A tyrosine sits amid the helical face of the Hpt domain-containing protein from Parvularcula, with small and aliphatic side chains beside it, charged ones around the rim and the chain's N-terminal loop nearby. This was the surface on which a nanobody was modelled and then edited, step by step. Every structure and every effect on binding described here was computed, and none was measured.

The target sequence: MTDQAIDFDHLDRYVAGDAALRDEVLTIFEGQVARCLRLLNPEGPNEEWRSIAHALKGASRGIGAWTVGAYCERAEKMTGTDEDVFEVRVALKEQIQSSVDEALTAIRELRRTA

The starting nanobody: EVQLVESGGGLVQAGDSLRLSCTASGRIYSYAAIAWFRQAPGKEREFVSVIEVLLDSTDYADSVRGRFSISADSAKNTVYLQMNSLKPEDTAVYYCAVQKRPRGRPLRRPESYDHWGQGTQVTVSS

This is the structural model for those sequences.
């Protein structure tokens, strides 16, 4: 199907078909990803980076944003002292931001047609 | 602008192996996905294989699974397609394609890709 930014079948099952609950869950997601993305710092300590990536992963998988969740899972593991950790974190954050933007667009489109 | 150069095509016999290369102008881990497609005369482009370097993930069309292998060398900004046990039906122009950012569309569809190489001919004689 063409709606891979958010798996709406998953989301509908998660909220048991309740449209009001669905909207509330999506609003919480929007706030949480905005906050987490502001705090997600490629130069930051491993523990902070991992914790924020973990929170983003959980929020994204909860609503069926599987691509966001996949990037966050890889980001969660991008810790250590290797010389390229920073460059890979930068690349991961860019793809997380892009995939979140796709999910947010899907949410806006859902609300426009509801 | 992303530029992609394919190489390694040629004429081989059925059962032979061939390795294609796709060299990118940018860092390949900066792309969401890098894929191989192929197009036989009179047919539409069809998906062959894809790699998501950051996600360490690969996928293959059923017709090539087990025979073809996609890999990446980030130091050389190059993605490879190792093609083993080649068959006459593998004859096609092979294209490398890049999706820079995720677009919420299936990676097996050509419409999901922003940039394309010029293609390299693979011909498998029986």
């Amino acid at each position: 199907m063409t709606d891979q930014a958010i798996d709406f079948d998953h989301l509908d099952r998660y909220v048991a078909g309740d449209a009001a609950l669905r909207d509330e869950v999506l609003t919480i997601f929007e706030g949480q990803v905005a906050r987490c993305l502001r705090l997600l710092n490629p130069e930051g300590p491993n523990e902070e980076w991992r914790s924020i990536a973990h929170a983003l992963k959980g929020a994204s998988r909860g609503i069926g944003a599987w691509t966001v969740g996949a990037y966050c899972e890889r980001a969660e593991k991008m810790t250590g002292t290797d010389e390229d950790v920073f460059e890979v974190r930068v690349a991961l954050k860019e793809q997380i931001q892009s995939s979140v933007d796709e999910a947010l667009t899907a949410i806006r489109e859902l609300r426009r047609t509801a | 602008e992303v530029q992609l150069v394919e190489s390694g095509g040629g004429l081989v016999q059925a059962g032979d192996s061939l390795r294609l290369s796709c060299t990118a102008s940018g860092r390949i881990y900066s792309y969401a996905a890098i894929a191989w497609f192929r197009q036989a005369p009179g047919k539409e482009r069809e998906f062959v294989s894809v790699i998501e370097v950051l996600l360490d993930s690969t996928d293959y069309a059923d017709s090539v699974r087990g025979r073809f292998s996609i890999s990446a060398d980030s130091a050389k900004n190059t993605v490879y397609l190792q093609m083993n046990s080649l068959k006459p039906e593998d004859t096609a122009v092979y294209y490398c394609a890049v999706q820079k950012r995720p677009r919420g569309r299936p990676l097996r569809r050509p419409e999901s890709y922003d940039h394309w190489g010029q293609g390299t001919q693979v011909t498998v004689s029986s």

Residues are numbered sequentially along each chain, with no antibody numbering scheme. In the starting model, the binder's CDR2 laid Leu54 and Leu55 against that tyrosine, the target's Tyr71. CDR1 reached the target's Glu87, Ala91 and Gln95, while CDR3 ran past its Glu94, Ser98 and Ser99 to Gln4. This nanobody was the first working design.

The first step put leucine in place of the binder's Arg27, and the predicted binding outlook was strongly negative. The arginine, in CDR1, had formed a salt bridge with the target's Glu87, which the leucine only grazed. A hydrocarbon side chain offers a carboxylate nothing, so the lost charge pair was the likely cost. Arg27 stayed.

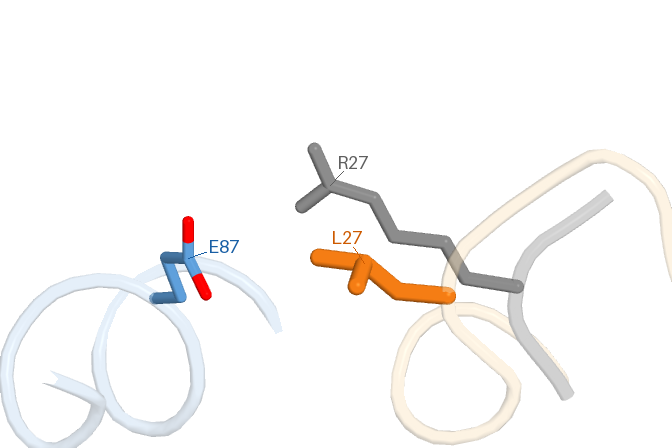
Leucine in place of Arg27 near the target's Glu87, with the old side chain gray, the new one orange and target residues blue. Each close-up shows one of several predicted models, with close polar atoms joined by dashes; a bond that most other predictions lack is treated as absent in the text.

With aspartate in place of Leu54 and threonine in place of Pro102, the binder's engagement was predicted to be severely impaired. Leu54 had rested on the target's Tyr71, Ala91 and Leu92, and Pro102, in CDR3, on its Thr67, Ser98 and Ser99. The variant could not be placed reliably, so there were no new contacts to read. Burying a carboxylate in a hydrophobic patch is costly, but the blame could not be divided between the edits, and both were dropped.

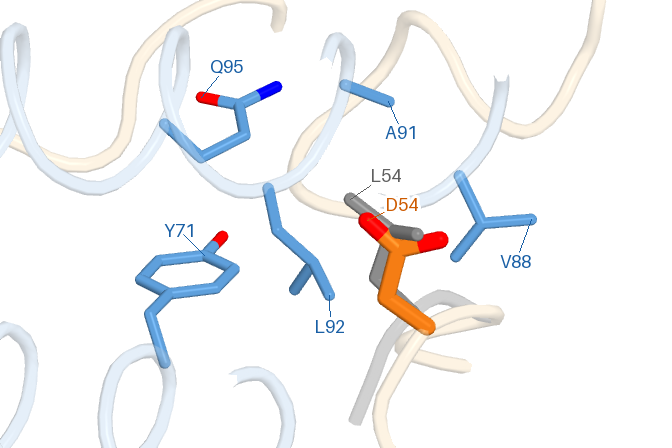
Aspartate in place of Leu54, laid onto the earlier design's pose, with the target's Tyr71, Val88, Ala91, Leu92 and Gln95.

Next came aspartate in place of Pro106, and computed binding held steady. This CDR3 proline had no consistent contact with the target, and the aspartate merely brushed the target's Asp3. The position seemed too peripheral to matter much, and the proline remained.

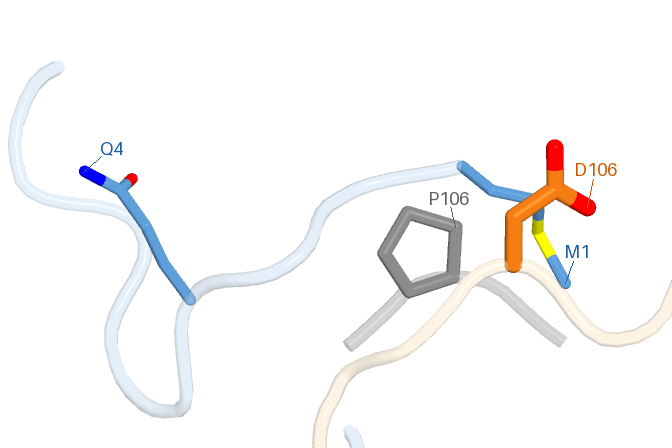
Aspartate in place of Pro106, with the target's Met1 and Gln4.

The binder bearing isoleucine in place of Leu54 and tyrosine in place of Asp56 was predicted to underperform the working design. Isoleucine kept the packing on the target's Tyr71 and Leu92 and the backbone hydrogen bond to Arg74, but traded Ala91 for Val88. The tyrosine lay against Arg74 and hydrogen-bonded to it, where the aspartate had hardly reached. Elsewhere, the binder's Lys100 lost its backbone hydrogen bond to the target's Gln95. Neither edit was kept.

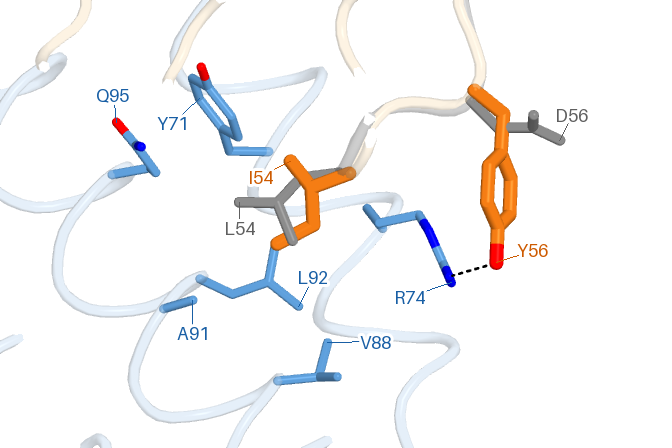
Isoleucine in place of Leu54 and tyrosine in place of Asp56, with the target's Tyr71, Arg74, Val88, Ala91, Leu92 and Gln95.

Threonine in place of Arg101 was expected to leave the nanobody about as able to bind as before. It gave up this CDR3 arginine's salt bridge to the target's Glu94 but still packed on Ser98, and the binder's Tyr29 picked up a contact with the target's Glu87. Either the bridge was worth little, as exposed ones often are, or the new packing offset it. The working design kept its arginine.

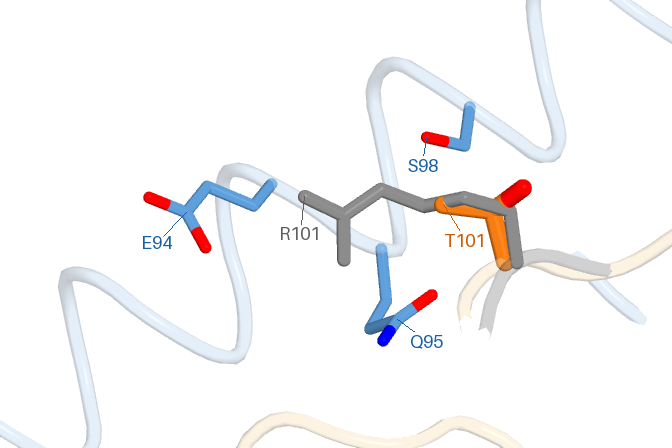
Threonine in place of Arg101, with the target's Glu94, Gln95 and Ser98.

With tyrosine in place of Asp56 as the only edit, predicted affinity seemed much the same. The ring again packed against the target's Arg74 and hydrogen-bonded to it, to no evident profit, and Asp56 was retained. This also pointed to the isoleucine at position 54 as the likely liability in the earlier pair.

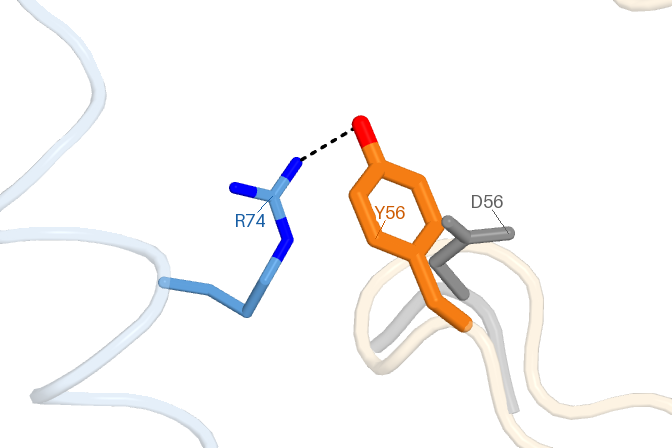
Tyrosine in place of Asp56, beside the target's Arg74.

For tyrosine in place of Arg27 together with isoleucine in place of Arg101, the computed outlook was far poorer. The edits removed the arginines that had paired with the target's Glu87 and Glu94, and no trustworthy pose emerged. The earlier single edits made position 27 the stronger suspect, although neither of these replacements was tested alone. Both were discarded.

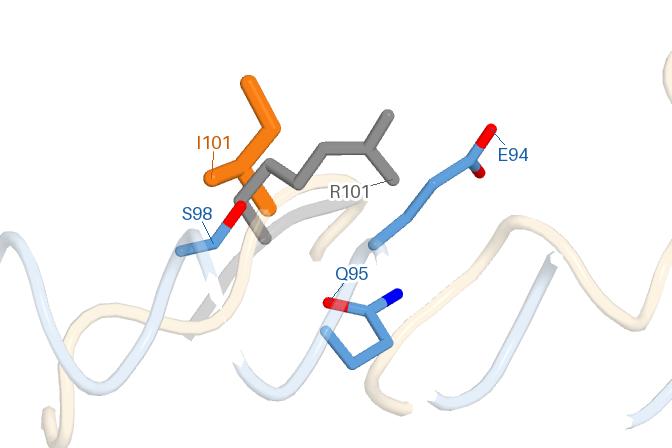
Isoleucine in place of Arg101, laid onto the earlier design's pose, with the target's Glu94, Gln95 and Ser98.

When the binder took on asparagine in place of Ser30 and leucine in place of Gln99, its modelled engagement was enhanced. Position 30, in CDR1, made the same backbone hydrogen bond to the target's Gln95 as before, and position 99, in CDR3, had no stable target contact with either side chain. The contacts therefore did not explain the gain, and neither edit could claim it alone. Both entered the working design.

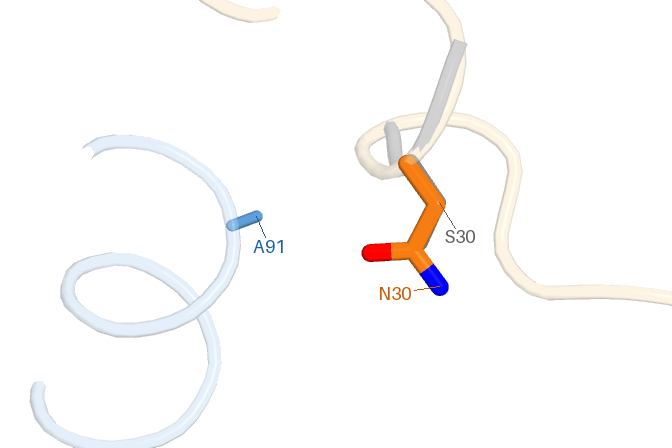
Asparagine in place of Ser30, with the target's Ala91.

The following step put leucine in place of Gly104, and predicted binding deteriorated. The glycine had joined CDR3 to the target's Gln4 through a hydrogen bond between backbones. Leucine replaced that with packing on Gln4 and Ala5, while the binder's Tyr29 and Pro102 gained contacts with the target's Val88 and Tyr71, respectively. The added packing apparently did not make up for the lost polar link, and the edit was set aside.

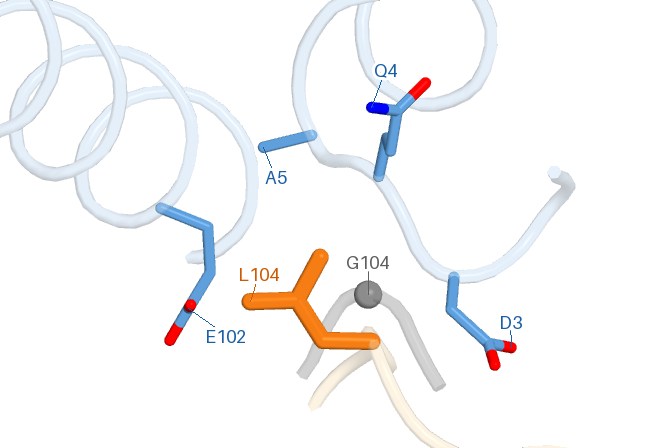
Leucine in place of Gly104, with the target's Asp3, Gln4, Ala5 and Glu102.

The binder bearing serine in place of Gly104 outperformed the working design in the prediction. Serine also gave up the bond to the target's Gln4, but it hydrogen-bonded to the target's Glu102 through both backbone and side chain. A small hydroxyl suits a carboxylate, which plausibly explains why serine fared differently from leucine. The binder's Tyr29 also settled on the target's Val88, and its Leu99 now reached the target's Met1. Ser104 was carried forward.

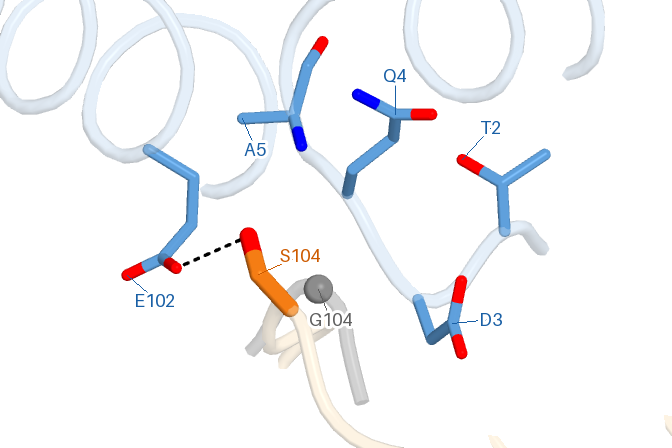
Serine in place of Gly104, with the target's Thr2, Asp3, Gln4, Ala5 and Glu102.

Alanine in place of Pro102 was predicted to leave the nanobody better able to bind. By now the proline packed on the target's Met1, Tyr71, Ser98 and Ser99. Alanine kept all but Ser98 and added a backbone hydrogen bond to Gln95, perhaps because it has the amide hydrogen that proline lacks and lets the loop relax. The binder's Tyr29 slipped off the target's Ala91, but Ala102 joined the working design.

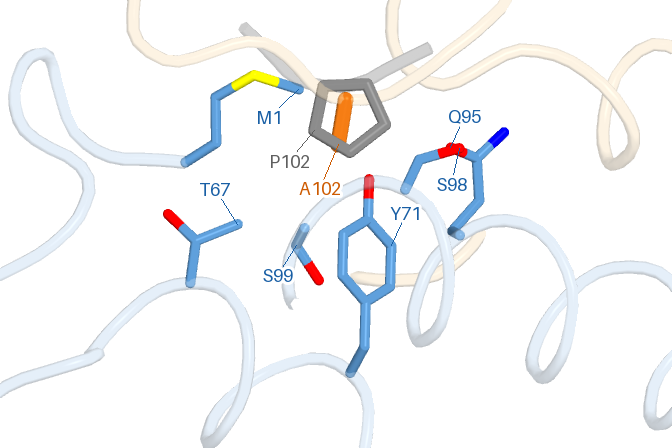
Alanine in place of Pro102, with the target's Met1, Thr67, Tyr71, Gln95, Ser98 and Ser99.

With phenylalanine in place of Arg101 and glutamine in place of Leu107, computed affinity appeared lower. Phenylalanine still lay on the target's Glu94 and Ser98, without the salt bridge, while glutamine lost the hold that Leu107 had on the target's Met1. The binder's Leu99 also left Met1, its Glu52 lost a hydrogen bond to the Met1 backbone, and its Asn30 let go of the target's Gln95. The bridge from the binder's Arg27 to Glu87, which had lapsed in the working design, returned. Since threonine had been tolerated at 101, I suspected the loosened N-terminus, though the edits were not separated. Neither was adopted.

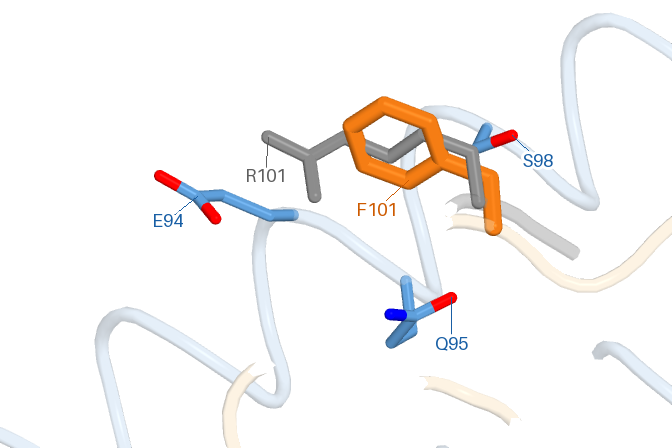
Phenylalanine in place of Arg101, with the target's Glu94, Gln95 and Ser98.

Histidine in place of Leu55, paired with lysine in place of Arg101, gave a sharply negative predicted outlook. Histidine packed on the target's Ala70 and Tyr71 as leucine had, but lysine lost Glu94 and only skimmed Gln95 and Ser98. The binder's Asp56 gained a salt bridge to the target's Arg74, and its Ala102 and Arg103 hydrogen-bonded to the target's Ser98. Against that, its Glu52, Leu99 and Ala102 all parted from the target's Met1. The interface seemed to have shifted, through either edit or both, and the pair was dropped.

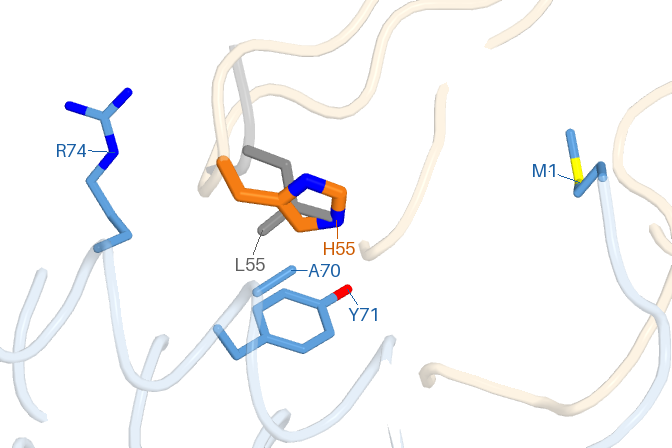
Histidine in place of Leu55, with the target's Met1, Ala70, Tyr71 and Arg74.

When the binder took on glycine in place of Asn30, its engagement was predicted to be preserved. The hydrogen bond to the target's Gln95 survived, as a backbone bond can without any side chain, and the binder's Tyr29 regained the target's Ala91. Asn30 stayed, though its side chain looked dispensable.

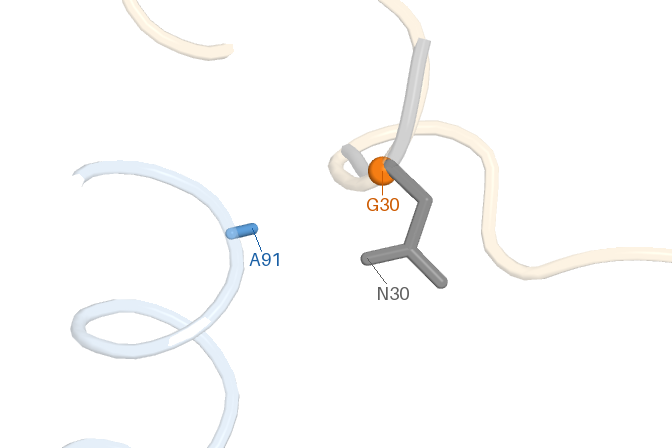
Glycine in place of Asn30, with the target's Ala91.

Then came valine in place of Leu54, and modelled binding deteriorated steeply. Valine kept the target's Tyr71 and Leu92 and the backbone bond to Arg74 but, like isoleucine, missed Ala91. The binder's Glu52, Leu99 and Ala102 came away from the target's Met1, while in CDR1 Arg27 bridged to the target's Glu87 and Tyr29 packed and hydrogen-bonded at its Asp84. Branching next to the backbone apparently filled this patch less well than leucine did, and Leu54 remained.

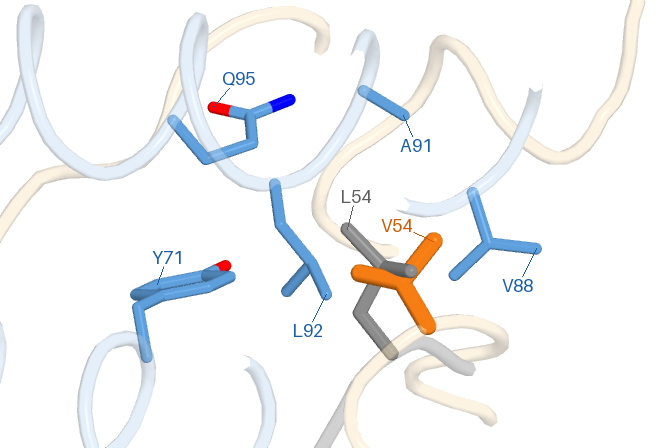
Valine in place of Leu54, with the target's Tyr71, Val88, Ala91, Leu92 and Gln95.

The binder bearing asparagine in place of Ala32 was predicted to fall far short of the working design. This CDR1 alanine had sat in light contact with the target's Met1, Tyr71 and Gln95. Asparagine gained a hydrogen bond to Tyr71, but the binder's Glu52, Leu99 and Ala102 again lost Met1. The larger side chain probably crowded that junction, so the alanine was kept.

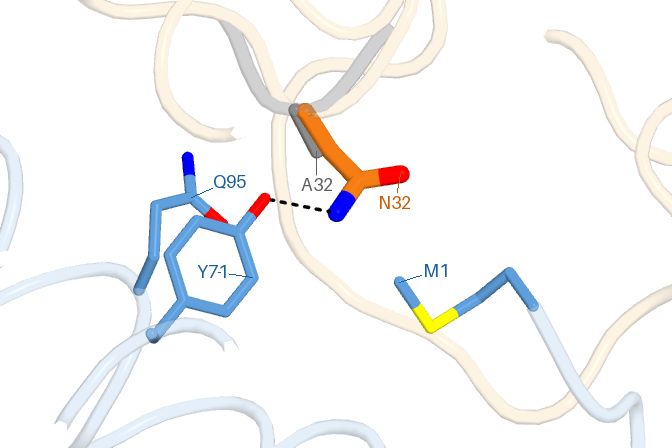
Asparagine in place of Ala32, with the target's Met1, Tyr71 and Gln95.

Glutamine in place of Asp56 was expected to leave the nanobody roughly as able to bind. It packed on the target's Arg74, which the aspartate scarcely met, but as with tyrosine the closer contact brought no clear benefit. Asp56 stayed.

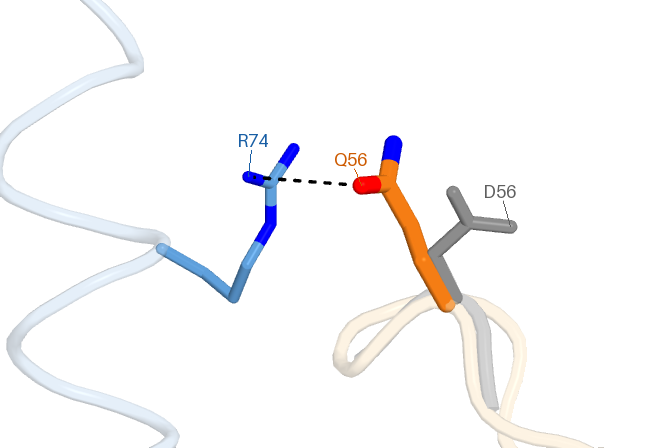
Glutamine in place of Asp56, beside the target's Arg74.

The best design overall carried Asn30, Leu99, Ala102 and Ser104. It was predicted to bind far better than the starting nanobody, and its interface was modelled with confidence.

Its sequence: EVQLVESGGGLVQAGDSLRLSCTASGRIYNYAAIAWFRQAPGKEREFVSVIEVLLDSTDYADSVRGRFSISADSAKNTVYLQMNSLKPEDTAVYYCAVLKRARSRPLRRPESYDHWGQGTQVTVSS

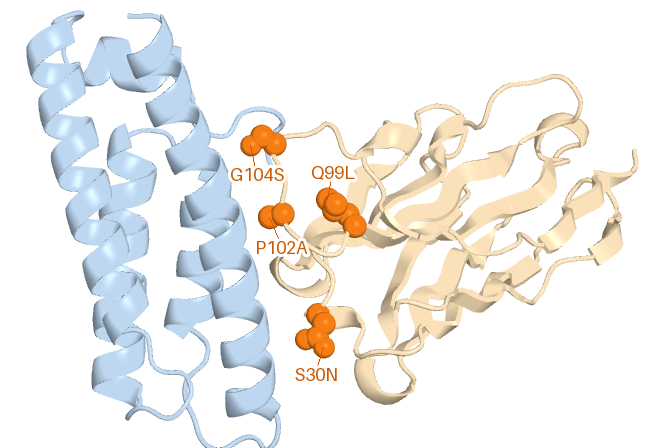
The whole final complex, with the target pale blue, the binder pale orange and the side chains that differ from the start as orange spheres.

For this target, the predictions favored leucine at binder position 54, spanning the target's Tyr71, Ala91 and Leu92, with Leu55 alongside on Ala70 and Tyr71. They favored small residues where the fit seemed close: alanine at 32, alanine at 102 and serine at 104, where a hydroxyl could meet the target's Glu102. The target's Gln95 was held by the binder's backbone at 30, 100 and 102, and its Met1 by Glu52, Leu99, Ala102 and Leu107. Arginine was preferred to leucine at 27 early on, although its salt bridge was absent from the final model. Positions 30, 56 and 106 tolerated the replacements tried, and 101 accepted threonine. The things to avoid were beta-branched residues at 54, added bulk at 32, a large hydrophobe at 104 and edits that loosened the grip on Met1, whose loss accompanied poorer predicted binding even when new polar contacts formed elsewhere.